# Substitutions in a nanobody directed at an archaeal LEA-2 protein

The target is the late embryogenesis abundant protein LEA-2 subgroup domain-containing protein from Candidatus Bathyarchaeota archaeon.

Target sequence: MPKFDIAEIEMPDVKYISYNITLSKTLLITFNFTNPYNAALTVKGFSGRVFCYEHKVFLGNFSLTKESVILPPRKSIALTLILNYTDVGKRHLKSYHHEEEYVYVDLGFKIDIQGVTLQGNYTNFGPVPSVVDG

Starting nanobody (VHH), numbered sequentially: QVQLVESGGGLVQAGGSLRLSCAASGFTGRILSVHWYRQAPGKEREWVAAILLDRDKTHYADSVKGRFTISRDNAKNTVYLQMNSLKPEDTAVYYCNVSARGRGFLSYDYWGQGTQVTVSS

All structures and binding effects described here are computed predictions, not experimental measurements.

## CDR3 and the neighbouring loops

Trial 1 makes F105I and S107D in the binder's CDR3, and predicted binding is much weaker than for the starting design. Originally, F105 rests against target V14, Y122 and F125, while the backbones of F105 and S107 pair with target strand residues T123 and N121. The variant has no reliable placement, and the two effects cannot be separated. The starting design remains the running best.

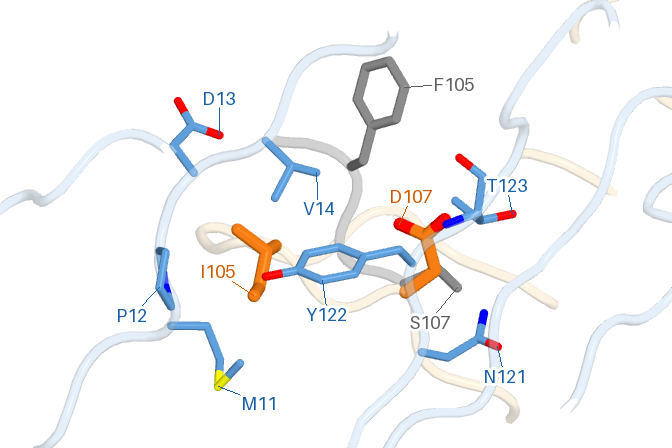
F105I and S107D overlaid on the starting pose near target V14 and N121–T123, with old side chains gray, new ones orange and target residues blue. The close-ups each come from a single predicted structure, whose polar contacts are dashed; only those that persist from model to model count as bonds in the text.

Trial 2 combines L32M in CDR1, H59R in CDR2, and S99I and G104R in CDR3. The predicted effect is strongly positive, and all four enter the running best. Where L32 only grazed the target, M32 packs against target T123 and N124 and makes a backbone hydrogen bond to Y53. R59 turns a hydrogen bond with target E54 into a salt bridge, and R104 adds salt bridges to target E10 and D13. Framework residues W47 and D62 gain contacts with target K56 and Y96, respectively.

In exchange, binder positions 97 and 99 lose hydrogen bonds to target K56, and R55 and K57 lose salt bridges to target E54. Added packing and arginines facing acidic residues plausibly outweigh these losses, though no single substitution can be credited.

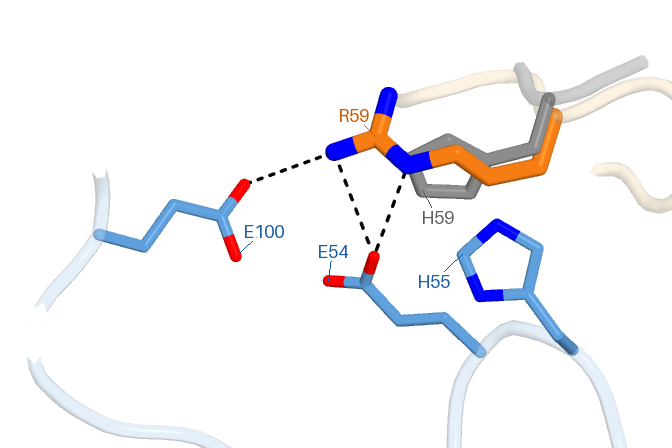
H59R beside target E54, H55 and E100.

## CDR2 and the target's Y53–K56 loop

Trial 3 introduces L52I and K57N in CDR2, a pair expected to reduce affinity sharply. L52 lies against target E54, whereas K57 has no persistent partner. Branching closer to the backbone at position 52 may disturb the fit, but the variant's contacts are too uncertain to confirm this.

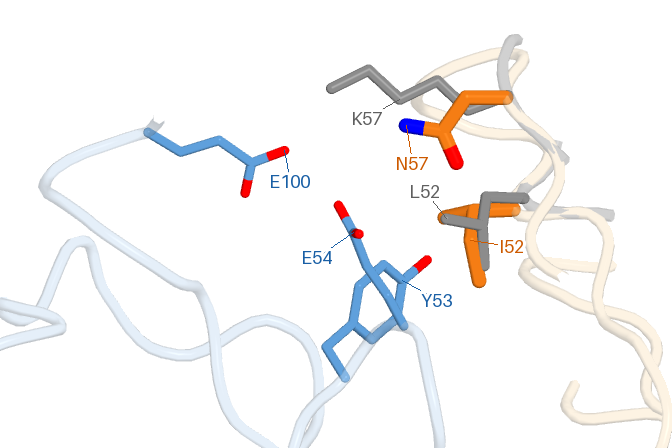
L52I and K57N overlaid on the earlier pose near target Y53, E54 and E100.

In trial 4, R55K in CDR2 and R101D in CDR3 have a large negative predicted effect. R55 packs against target Y53 and Y104 and hydrogen-bonds to N124, while R101 only brushes the target. No dependable pose emerges. Lysine lacks the flat guanidinium group that may suit these tyrosines, although the charge reversal at position 101 could also contribute.

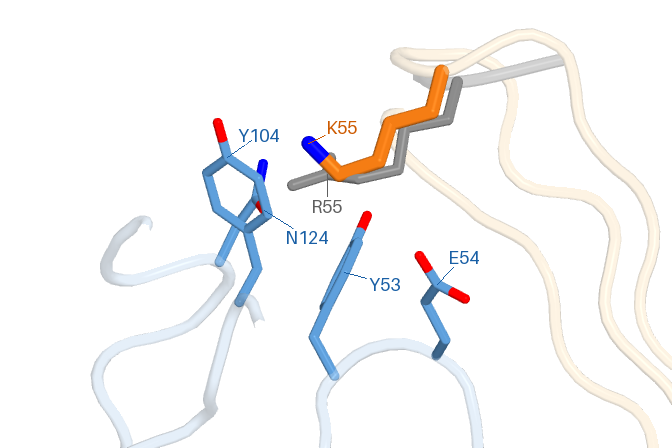
R55K among target Y53, E54, Y104 and N124.

Trial 5 tests H35W in CDR1 with D54W in CDR2, and predicted binding is far weaker. H35 contacts target K56, and D54 hydrogen-bonds to target Y53. Two bulky indoles may crowd this loop, and the carboxylate is lost as an acceptor. The new arrangement cannot be modelled with confidence.

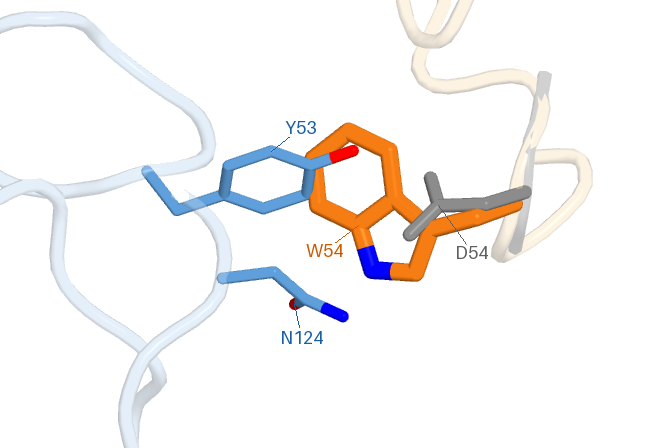
D54W overlaid on the earlier pose beside target Y53 and N124.

## CDR3 along the target's L118–N124 strand

Trial 6 makes L106Y and S107T in CDR3, with a strongly negative predicted effect. L106 occupies a hydrophobic patch formed by target M11, F109 and Y122, next to the backbone pairing of S107 with target N121. The variant's pose is unresolved. A hydroxyl in that patch, or an extra methyl beside the strand, could be costly.

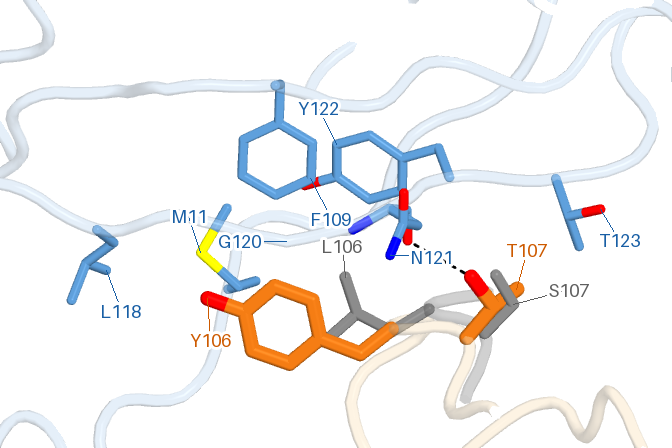
L106Y and S107T near target M11, F109, N121 and Y122.

Trial 7 combines S33L in CDR1, R59I in CDR2, and I99Y and S107Q in CDR3, and is expected to reduce affinity greatly. R59I removes the charge that pairs with target E54. The others enlarge side chains near target Y53, K56 and T123. Without a trustworthy pose, both lost charge and crowding remain possible causes.

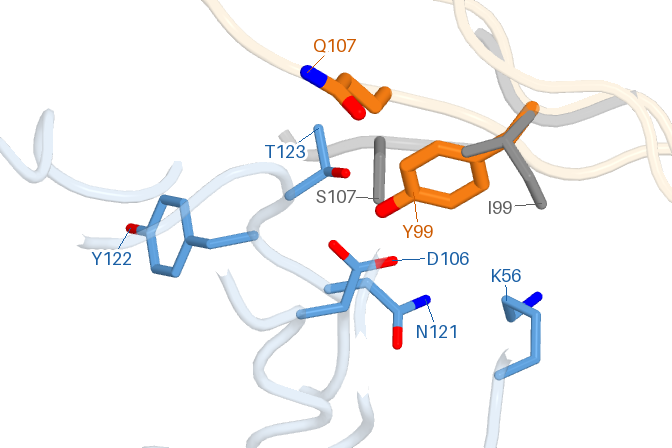
S107Q and I99Y overlaid on the earlier pose near target K56 and N121–T123.

Trial 8 introduces L106F and D109S in CDR3. Predicted binding is stronger, and both substitutions carry forward. F106 keeps leucine's contacts with target M11 and F109 and touches G120 in place of Y122. Binder D109 had only marginal contacts, and S109 has no steady ones. Nearby, R101 gains a hydrogen bond to target Y122, and F105 gains packing against target M11 and V14. The contrast with trial 6 suggests that the patch suits a ring without a hydroxyl, but the accompanying substitutions differ.

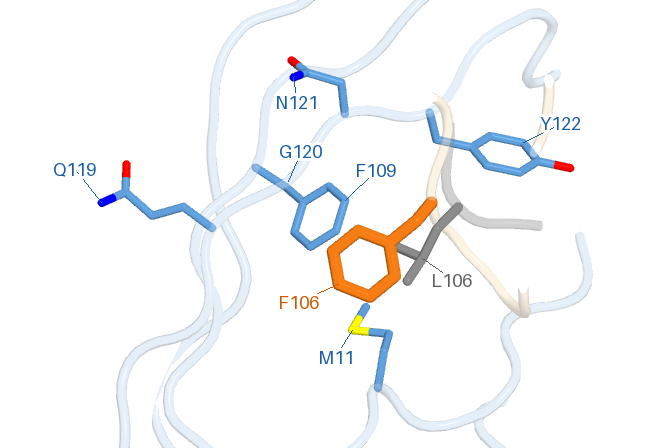
L106F near target M11, F109, G120 and Y122.

## Polar contacts and packing across the CDRs

In trial 9, S33A in CDR1, D54E in CDR2, and I99F and R101K in CDR3 make predicted binding much weaker than for the new running best. D54 hydrogen-bonds to target Y53 and N124, R101 bonds to target Y122, and I99 meets target K56 and T123. The variant is not placed reliably. Since charges are preserved, side-chain reach or shape probably matters.

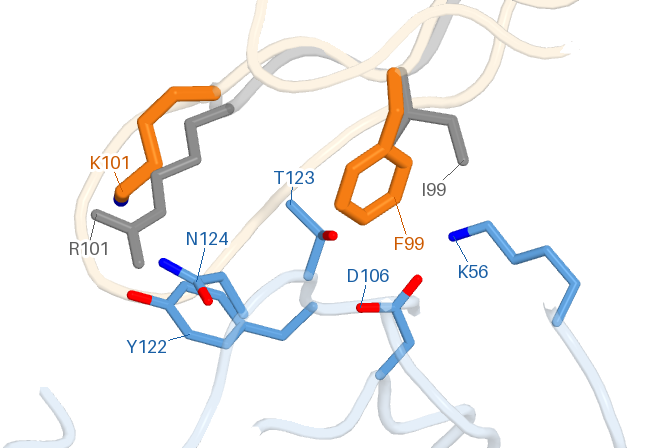
I99F and R101K overlaid on the earlier pose near target K56, Y122 and T123.

Trial 10 replaces two CDR3 arginines through R101S and R103H, and the predicted effect is strongly negative. The shorter replacements probably cannot maintain the hydrogen bond to target Y122 and the salt bridge to target E10, particularly as histidine is mostly neutral. Their own contacts remain uncertain.

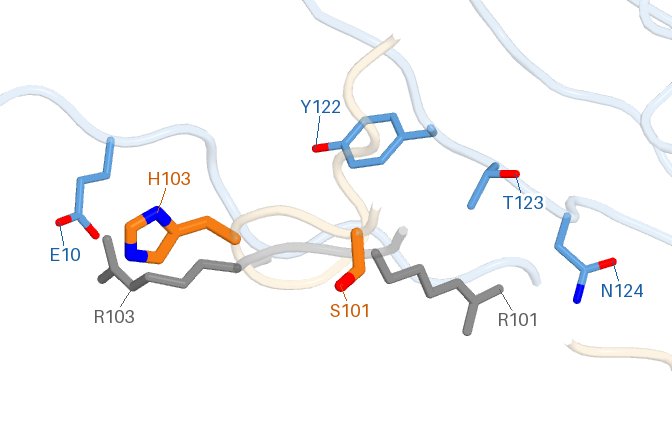
R101S and R103H near target E10 and Y122–N124.

Trial 11 pairs A50S in CDR2 with S107K in CDR3, giving far weaker predicted binding. A50 scarcely reaches target E54, whereas S107 hydrogen-bonds to the backbones of target N121 and T123. Lysine may fit poorly so close to the strand, although no credible pose is available to show it.

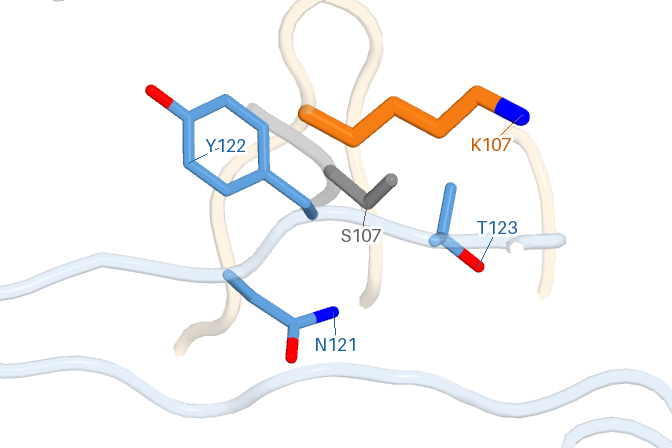
S107K beside target N121, Y122 and T123.

In trial 12, R55L in CDR2 and F106T in CDR3 are expected to reduce affinity substantially. Leucine cannot supply a side-chain hydrogen bond to target N124, and threonine offers target M11 and F109 much less nonpolar surface. Either loss could explain why the model finds no convincing complex.

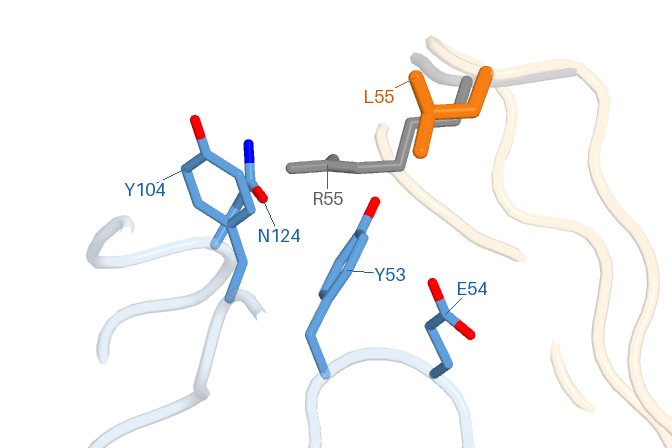
R55L overlaid on the earlier pose near target Y53, Y104 and N124.

Trial 13 makes L52V in CDR2 and S107E in CDR3, with a large negative predicted effect. The resulting pose is uncertain. Valine may fall short of leucine's contacts with target Y53 and E54, while glutamate brings bulk and charge where serine bonds closely to the target backbone.

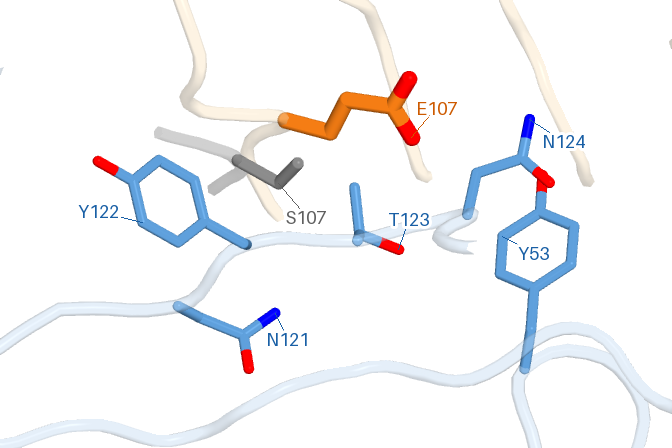
S107E near target Y53 and N121–N124.

Trial 14 brings L52V and D54W together in CDR2, and predicted binding is again much weaker. Both original residues contact target Y53, and the replacements yield no settled arrangement. Each substitution has now appeared in two unfavorable combinations, which suggests a close fit around this tyrosine without isolating either effect.

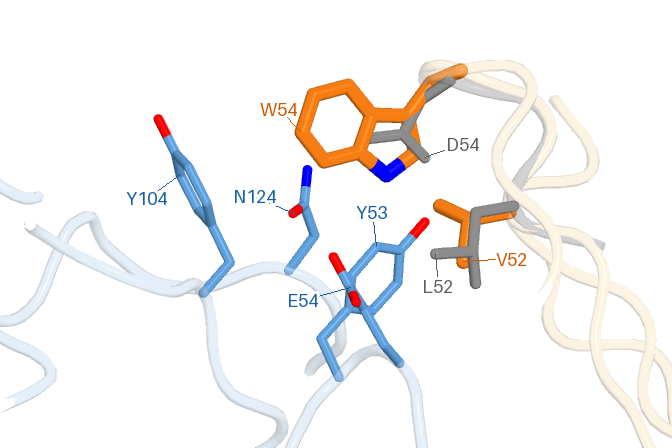
D54W and L52V overlaid on the earlier pose near target Y53, E54 and N124.

## The CDR3 tip and the target's N-terminal segment

Trial 15 tests R104K and S107G in CDR3, which are expected to reduce affinity sharply. R104 forms salt bridges with target E10 and D13, and lysine retains its charge. Glycine removes serine's hydroxyl and may loosen the backbone that pairs with target N121. The variant's contacts cannot be assigned.

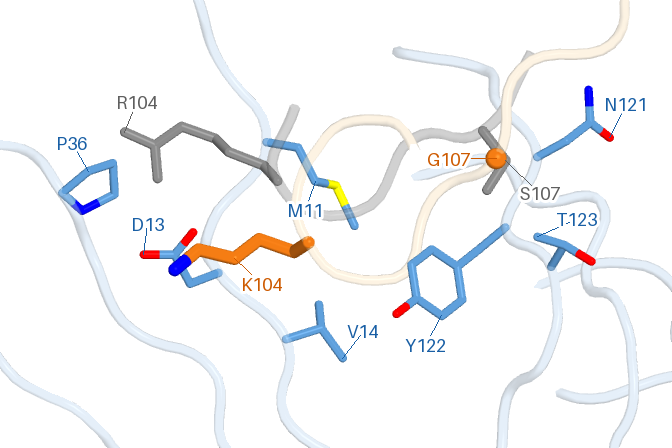
R104K and S107G overlaid on the earlier pose near target D13, P36 and N121–T123.

Trial 16 introduces R104N and F105I in CDR3. The predicted effect is positive, and the variant becomes the running best. N104 gives up arginine's salt bridges for a hydrogen bond to target E8. I105 keeps contacts with target M11 and F109, loses phenylalanine's others, and pairs its backbone with target I9. Binder R103 gains a backbone pairing with target M11, F106 exchanges target M11 for L118, and R59 loses a salt bridge to target E100.

The new backbone bonds may compensate for the lost side-chain contacts. F105I also appears in the unfavorable trial 1, so either S107D is responsible there or isoleucine depends on its surroundings.

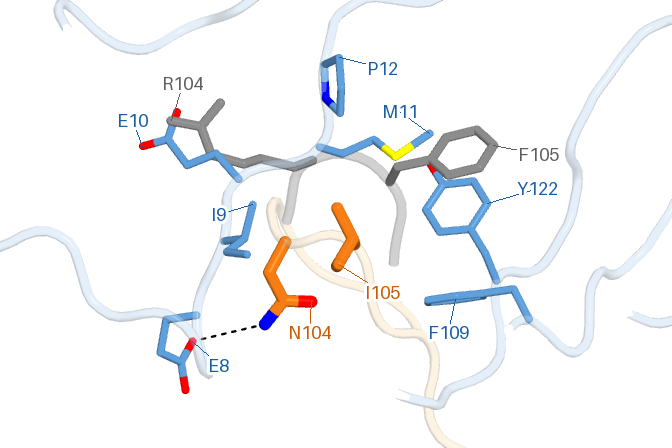
F105I and R104N near target E8, I9, M11 and F109.

## The interface as a whole

The best design overall comes from trial 16 and carries L32M, H59R, S99I, G104N, F105I, L106F and D109S. Its interface is modelled with confidence, and its predicted binding is much stronger than that of the starting design.

Final sequence: QVQLVESGGGLVQAGGSLRLSCAASGFTGRIMSVHWYRQAPGKEREWVAAILLDRDKTRYADSVKGRFTISRDNAKNTVYLQMNSLKPEDTAVYYCNVIARGRNIFSYSYWGQGTQVTVSS

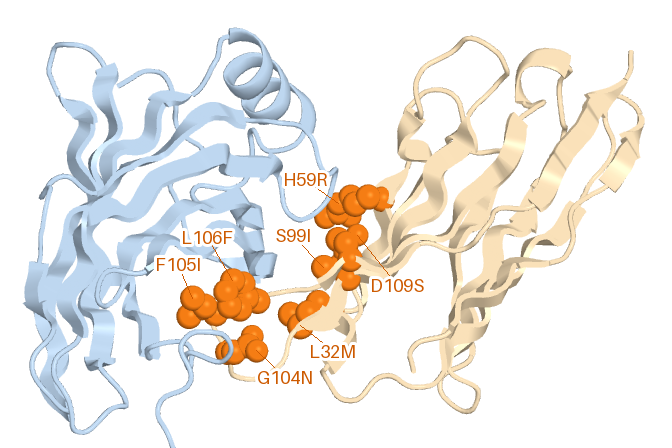
The final complex, with the target pale blue, the binder pale orange and side chains that differ from the start as orange spheres.

The predictions favor a CDR3 whose backbone pairs with two target segments: binder positions 103 and 105 with target M11 and I9, and position 107 with target N121. Hydrophobic I105 and F106 cover the patch around target F109, while R101, R103 and N104 provide polar partners for target Y122, E10 and E8. Around target Y53, E54 and N124, the favored binder has M32 and L52 for packing, a short acceptor at D54, and arginines at 55 and 59.

The predictions disfavor combinations that replace binder S107, put β-branched residues at 52, enlarge D54, remove R55 or R101, or place aromatic residues at 99 or hydroxyl-bearing ones at 106. Because every trial changes several residues, these preferences at individual positions remain inferences.